# A nanobody interface with a Roseateles PEP-CTERM protein

The site considered here, on a PEP-CTERM protein-sorting domain-containing protein from Roseateles, poses a problem of mixed chemistry. Its strands and loops are rich in serine and acidic residues, with aromatic rings, leucines and a lysine among them. A binder must cover the nonpolar surfaces while replacing the hydrogen bonds that the polar groups would otherwise make with water.

Target sequence: MMFRKTTLALALGLASLAAQAASFNFNGQLDAGPLLGQSFSGQYSYADAALGGVGSESLSLTSFSLSFLGHNYGLADASLAPTADFQDGVFLGLSYQYASPTAQLNMTSGSFDASDAYLKYQPTSGIESSGAYAISAVPEPSSWALSLAGLLALGMLVRRRQA

Starting nanobody sequence: EVQLVESGGGLVQAGGSLRLSCAASGFTFSDSAMGWYRQAPGKQRVVVASISDVNRIKYPDSVKGRFTISRDNAKNTVYLQMNSLKPEDTAVYYCAKIPKINGLIEYHWGQGTQVTVSS

Computed backbone of the complex, before any changes:
Amino acid sequence: MMFRKTTLALALGLASLAAQAASFNFNGQLDAGPLLGQSFSGQYSYADAALGGVGSESLSLTSFSLSFLGHNYGLADASLAPTADFQDGVFLGLSYQYASPTAQLNMTSGSFDASDAYLKYQPTSGIESSGAYAISAVPEPSSWALSLAGLLALGMLVRRRQA
Amino acid sequence: EVQLVESGGGLVQAGGSLRLSCAASGFTFSDSAMGWYRQAPGKQRVVVASISDVNRIKYPDSVKGRFTISRDNAKNTVYLQMNSLKPEDTAVYYCAKIPKINGLIEYHWGQGTQVTVSS
Repeated sequence: MMFRKTTLALALGLASLAAQAASFNFNGQLDAGPLLGQSFSGQYSYADAALGGVGSESLSLTSFSLSFLGHNYGLADASLAPTADFQDGVFLGLSYQYASPTAQLNMTSGSFDASDAYLKYQPTSGIESSGAYAISAVPEPSSWALSLAGLLALGMLVRRRQA
Repeated sequence: EVQLVESGGGLVQAGGSLRLSCAASGFTFSDSAMGWYRQAPGKQRVVVASISDVNRIKYPDSVKGRFTISRDNAKNTVYLQMNSLKPEDTAVYYCAKIPKINGLIEYHWGQGTQVTVSS
């Protein structure tokens, strides 16, 4: 009886961990405007199963963070719901918009792929600056979930032998 | 209403040059990304150049080094300079307002201008 309940809990835990978001890091540097040379970086995720792979798709982000000029920007700071943008399954870049009384910041997708995607920073009074960014994938959570499930299963088996 | 009017197409011999123009109206041109696309008979419409509102420019390898996109925000006009033309460049060329990200914003297209490159 206890093995079935324990096995069911591990299986449910594994199923929960397997329902993962696609996660990515980005980093870039401004290459135009008065802030030329300033760096920015962050991360984002979206639900893995949301991408259909046909046509234009804008997938809501499940997480987002951006560090730029000593400020941190997140999902709650966005003026409009931020997205990861695709054309026929090809990633184009991020859509993110932030506005304050002193500046606007936006991330805008590229035309064919993400190589011309950019961040733009526009002070209310002043000249805009912009720069492209590079994306790197975070290792799939399923590898971590399988490792954790294996360690948990071994731990439960060891405890049972000792009890 | 968004309007895009292409001009400058025509017949040219291989190795020749053409300059396409696209006059834009009905939107804030300086805040928009613009592109040139082409469609050969029986083929899909494909991008040949894009230029963002911050002058980020992109070309596919098939035209890189031969085609040059530019914009004049004072004239609300985007241009495509096409040099070293080849018969495979024969197509209808379209100016496009490239949709902004966030939401379902459609491409806006011009009527197209025919470019024919004879060998």

Every gain, loss and neutral effect below, like every structure, is computed rather than measured. Numbering runs sequentially along each chain and follows no antibody scheme. All changes are in the binder, and each mutant is made from and compared with the working design, the best one up to that point.

## CDR3 near target L80

The first mutant, N102R, replaces an asparagine that rests against target L80 and hydrogen-bonds through its backbone to target S95. Computed binding goes up, and the mutant becomes the working design. The arginine lies against target D85 and L92 and hydrogen-bonds to target S109 and the G110 backbone, while binder R56 loses its bond to the target S130 backbone. A long, positive hydrogen-bond donor probably suits this stretch between an acidic residue and a polar loop.

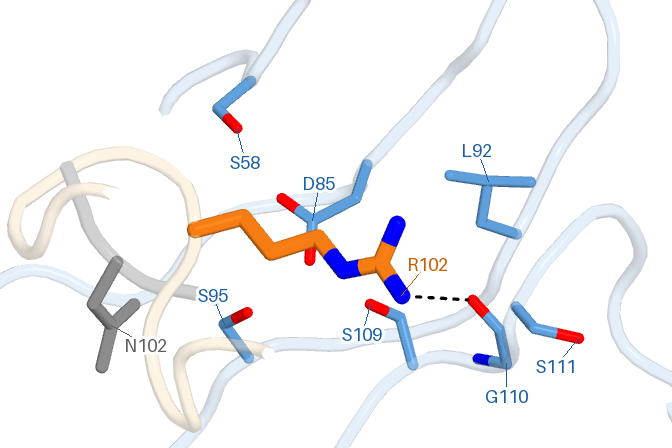
N102R with target D85, L92, S95, S109 and G110, showing the old side chain in gray, the new one in orange and target residues in blue. These views use one predicted model apiece and draw its polar contacts as dashes; the text counts only contacts that most of the models share.

## CDR2 along target S111, Y118 and K120

D53N alters an aspartate that hydrogen-bonds to target Y118 and forms a salt bridge with target K120. The change is predicted to be severely damaging and is dropped. No reliable model of the complex emerges. Because asparagine is nearly the same size but neutral, the lost charge is the likely cause.

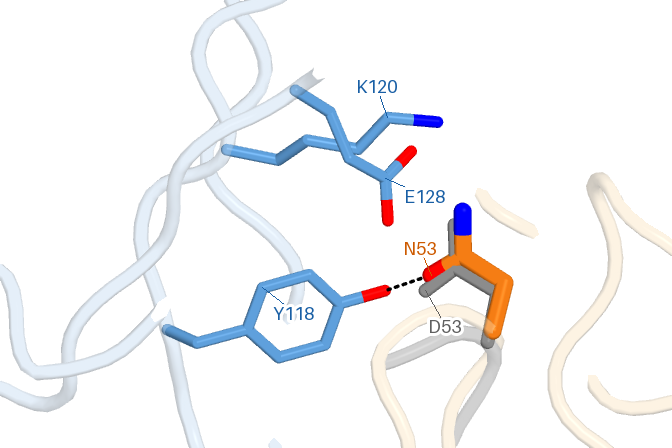
D53N with target Y118, K120 and E128.

S52W/G103Q changes a serine touching target Y118 and a CDR3 glycine whose backbone hydrogen-bonds to target S58. This mutant underperforms by a wide margin in silico and is set aside. Its position on the target is too uncertain to read contacts. Both changes add bulk, so crowding is plausible, but neither can be singled out.

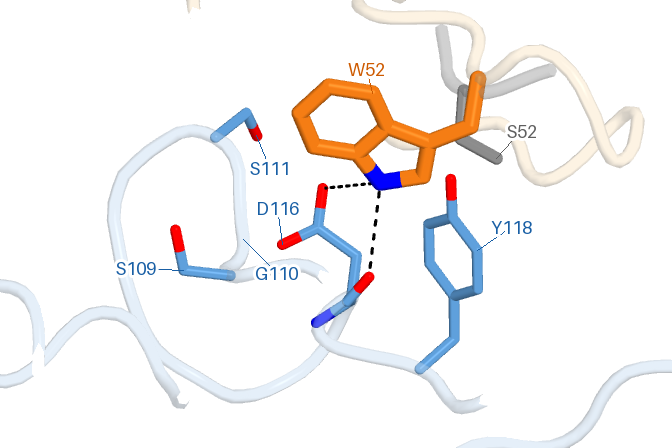
S52W with target S109, G110, S111, D116 and Y118.

S50K replaces a serine hydrogen-bonded to target S111. Computed binding goes down, so serine stays. The lysine touches target S111 and bonds to its backbone, and binder K58 now touches the same residue. The contacts do not explain the decline, although a long, charged side chain may be costly to bury here.

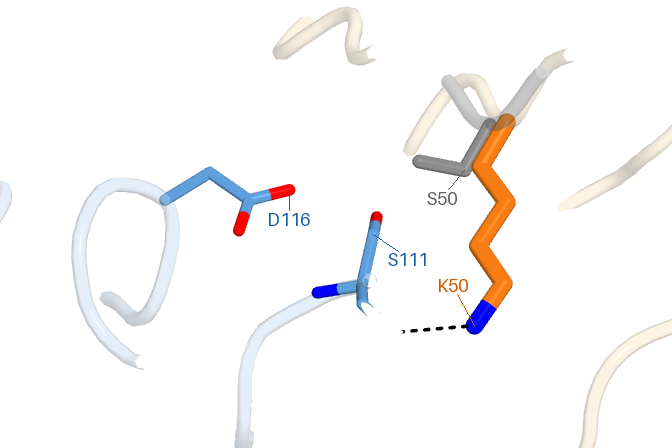
S50K with target S111 and D116.

## CDR3 and CDR2 against target L80 and Y118

I101V shortens an isoleucine that sits against target L80, S95 and Q97. The change is predicted to be tolerated, with no clear benefit, and the working design keeps isoleucine. Valine still reaches target L80 and Q97, which suggests that the contact with target S95 contributes little.

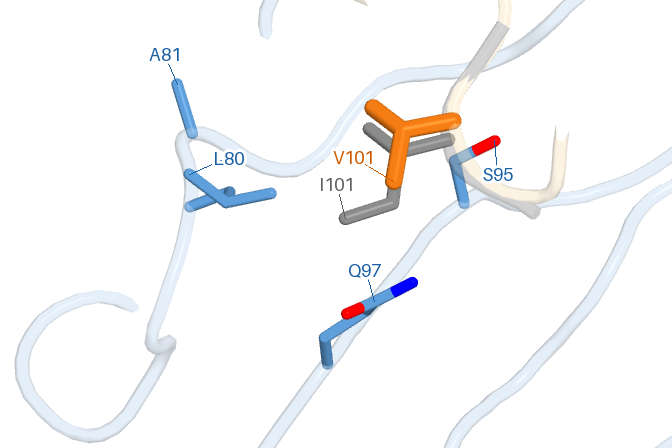
I101V with target L80, A81, S95 and Q97.

S52P puts proline in place of the serine next to target Y118. The mutant underperforms in silico and is not kept. Proline still meets that tyrosine, and binder V47 gains contact with target S111, so lost packing is not an evident cause. Proline may instead constrain the CDR2 backbone unfavorably.

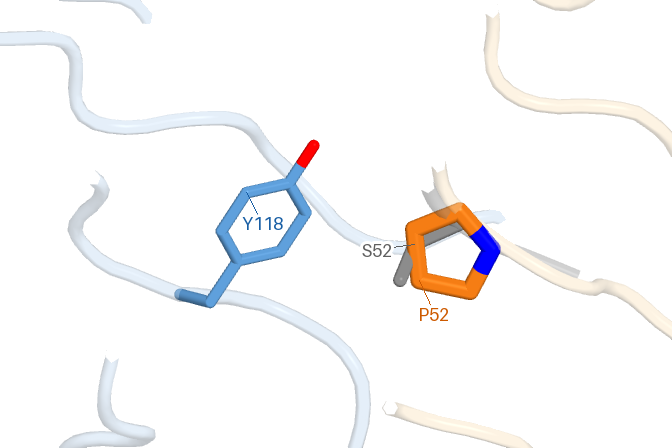
S52P with target Y118.

D53W/V54I replaces the aspartate paired with target Y118 and K120, together with a valine touching target Y118, K120 and S130. Computed binding goes down sharply, and both changes are discarded. The binder cannot be placed with confidence. Loss of the carboxylate would fit the D53N result, though added bulk at either position may contribute.

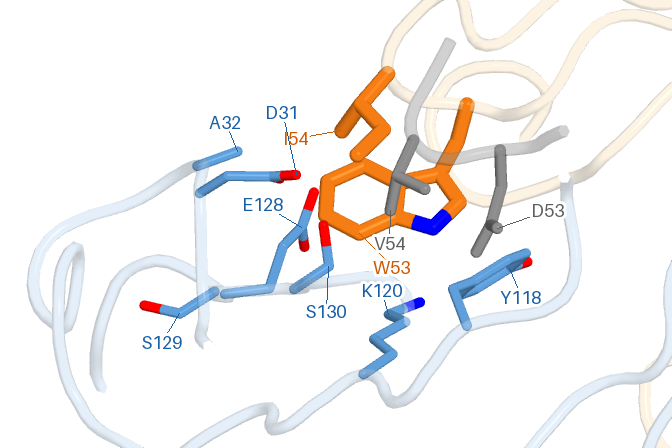
D53W/V54I with target D31, Y118, K120, E128 and S130.

## The CDR3 face

L104N/I105F changes a leucine lying against target L80 and an isoleucine with no persistent target contact. The pair is predicted to be advantageous and joins N102R in the working design. Binder N104 stays against target L80 and adds a hydrogen bond to the target A81 backbone, while binder F105 also meets target L80. The gain may come from the polar bond, from fuller coverage of the leucine, or from both.

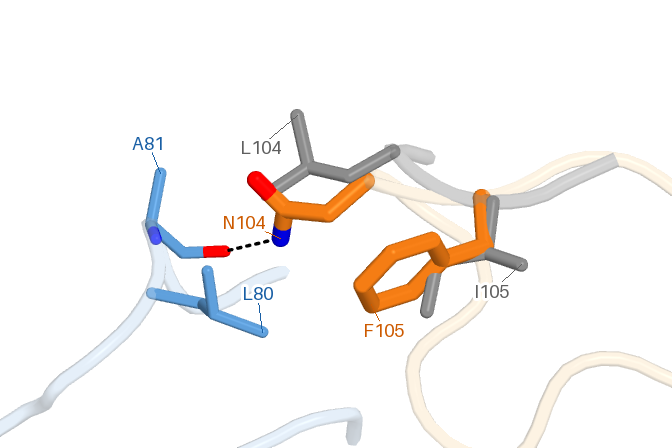
L104N/I105F with target L80 and A81.

K100H/F105W replaces a lysine that touches target N106 and T108, bonds through its backbone to the latter, and sits near the like-charged target K120. It also replaces the phenylalanine on target L80. In silico, the mutant underperforms the working design, which stands. Histidine touches target T108 and bonds to the target S109 backbone, while tryptophan leaves target L80 for S58 and D85. Binder I101 also loses target L80, and binder R102 loses target D85 and S109. These neighboring losses may outweigh the new contacts.

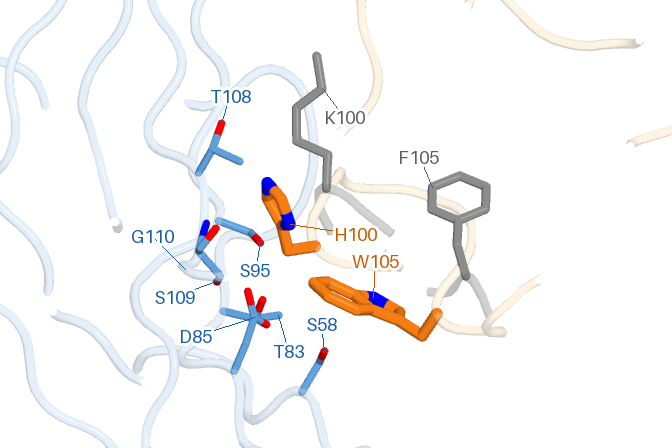
K100H/F105W with target S58, D85, T108 and S109, with the old binder laid onto the new pose.

R102Y/N104L changes the arginine that contacts target D85, S95, S109 and G110, and the asparagine that contacts target L80 and A81. The combination is predicted to be damaging and is not carried forward. Tyrosine covers target D85, L92 and S109 and bonds to target S58 and the G110 backbone, but lacks arginine's charge and its bond to target S109. Leucine keeps target L80 without the bond to A81, and binder I101 loses target S95. Either change could be responsible.

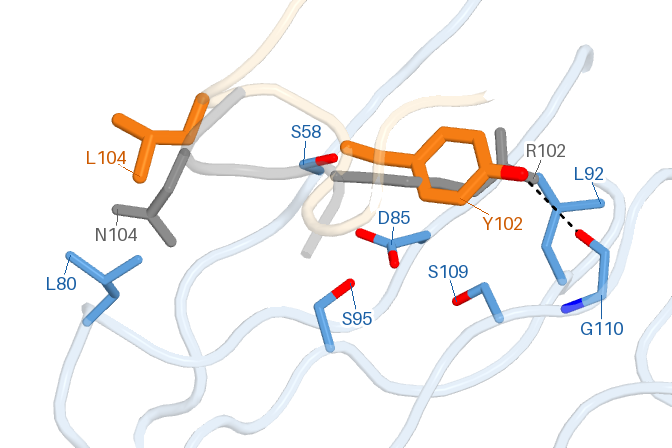
R102Y/N104L with target S58, L80, D85, L92, S109 and G110.

K58R/R102P alters the same arginine along with a CDR2 lysine that touches target F112 and D116, forms a salt bridge with target D113 and hydrogen-bonds to target S115. A large drop in computed binding follows, leaving the working design unchanged. Binder R58 preserves the lysine's contacts. Proline touches only target L80 and S95, both of which binder I101 loses. The disruption in CDR3 makes proline the likelier cause, although this mutant does not isolate it.

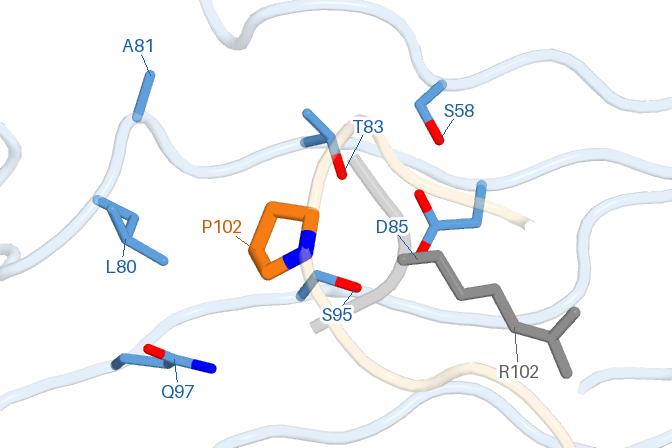
R102P with target L80, A81, D85 and S95.

## Around target T108 to K120

A33F/K58N changes a CDR1 alanine with no lasting target contact and the lysine set against target F112, D113, S115 and D116. The mutant strongly outperforms in silico and becomes the working design. Binder F33 lies against target T108 and Y118, while binder N58 keeps the lysine's partners, with a hydrogen bond to target D113 replacing the salt bridge.

The binder also shifts on the target. Its K100 gains hydrogen bonds to target S109 and the G110 backbone, and its R102 bonds to the target A81 backbone. Binder S52 draws away from target Y118, and binder V54 from target K120 and S130. The new ring plausibly fills space that alanine leaves empty, but its contribution cannot be separated from that of K58N.

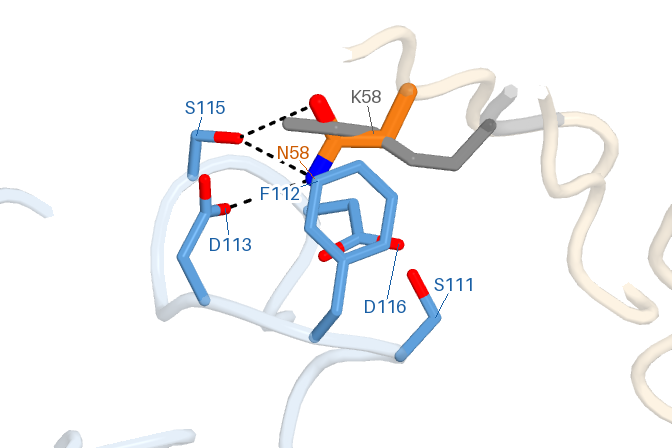
K58N with target F112, D113, S115 and D116.

S52T/Y59R replaces a serine that now only grazes target Y118 and a tyrosine at the fringe of target F112. Computed binding is essentially unchanged, and neither change is adopted. Threonine rests on target D116 and Y118, while arginine remains peripheral. Packing is added at target S111, F112 and S130, but binder K100 loses hydrogen bonds to target S109 and G110, so gains and losses may cancel.

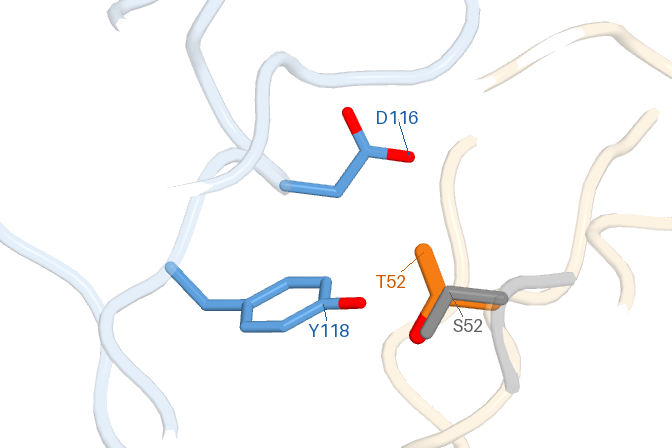
S52T with target D116 and Y118.

F33V/V54H changes the phenylalanine on target T108 and Y118 and the valine that also touches that tyrosine. The pair is predicted to be highly damaging and is discarded. Binder V33 makes only glancing contact with target S111. Histidine touches target Y118 and K120 and bonds to target E128, but the binder moves and its D53 loses the salt bridge to target K120. Loss of the ring and disturbance of that bridge are both plausible causes.

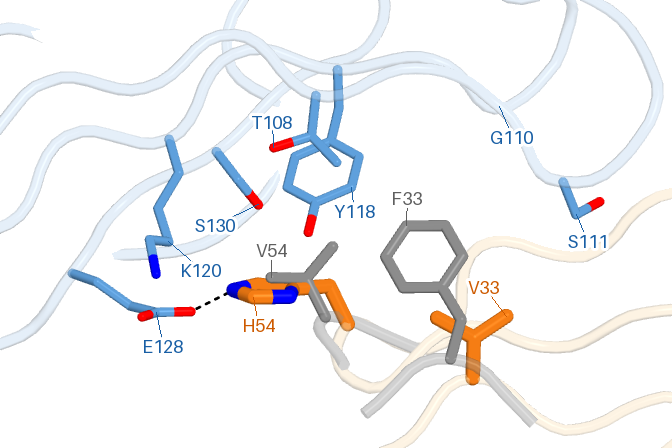
F33V/V54H with target T108, S111, Y118, K120 and E128.

N58Y/Y59W replaces the asparagine that touches target F112 and D116 and bonds to target D113 and S115, plus the tyrosine skirting target F112. This mutant underperforms markedly in silico and is not retained. Binder Y58 lies against target F112 and D113 without those hydrogen bonds, and binder W59 finds no stable partner. In the shifted complex, binder V54 gains target K120, but binder S50 and K100 lose bonds to the target S109–S111 loop. The larger rings may displace this polar network.

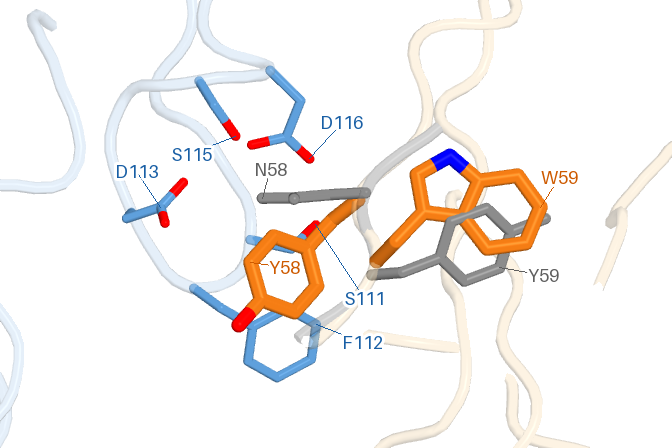
N58Y/Y59W with target F112, D113, S115 and D116.

D53I/K100T changes the aspartate engaging target Y118 and K120 and the lysine hydrogen-bonded to target S109 and G110. Computed binding goes down steeply, and the working design stays as it is. Isoleucine only brushes target Y118, threonine holds no consistent contact, and binder R56 loses target D116 as the binder shifts. Neither replacement reproduces the original polar interactions, which probably accounts for the decline, though their shares are unknown.

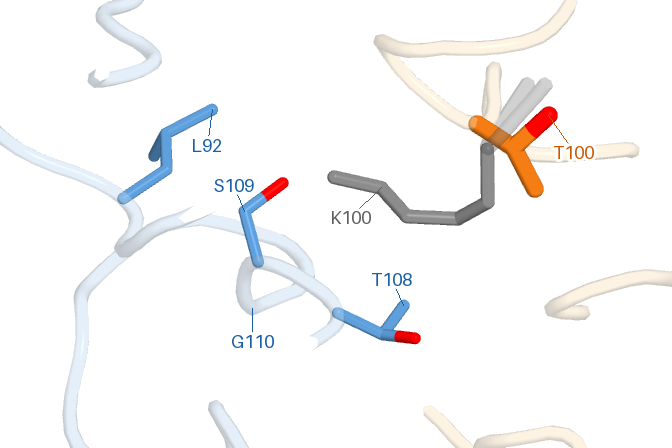
K100T with target L92, T108, S109 and G110.

## The whole interface

The best design overall carries A33F/K58N/N102R/L104N/I105F. It far outperforms the starting nanobody in silico, and its interface is predicted with confidence.

Final sequence: EVQLVESGGGLVQAGGSLRLSCAASGFTFSDSFMGWYRQAPGKQRVVVASISDVNRINYPDSVKGRFTISRDNAKNTVYLQMNSLKPEDTAVYYCAKIPKIRGNFEYHWGQGTQVTVSS

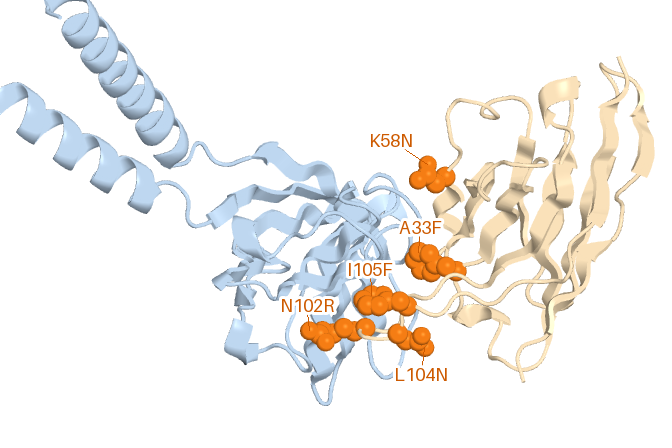
The whole final complex, with the target in pale blue, the binder in pale orange and side chains that differ from the start as orange spheres.

The predictions favor a binder that surrounds target Y118 and pairs with the nearby charges. Aspartate at binder position 53 has the clearest support: it engages target Y118 and K120, and every mutant lacking it fares far worse. Binder F33 and V54 supply aromatic and compact nonpolar surfaces beside it. Binder R56 pairs with target D31 and binder V47 covers target F112, although neither is varied.

Along the target loop from S109 to D116, the predictions favor hydrogen-bonding side chains on the binder: small S50, the amide of N58 and the long reach of K100. Elsewhere in CDR3 they favor R102, which ends up against target L80, A81 and T83, and the N104/F105 pair, whose ring ends up on target S56. That pair, like F33/N58, is supported only as a combination.

Conservative changes at binder positions 52 and 101 appear tolerated, as does arginine at the peripheral position 59. The predictions argue against removing the charge at 53, placing lysine at 50 or introducing proline at 52. Less directly, paired changes also count against proline at 102, loss of the ring at 33, replacement of the lysine at 100, and large aromatic side chains at 52 or 58.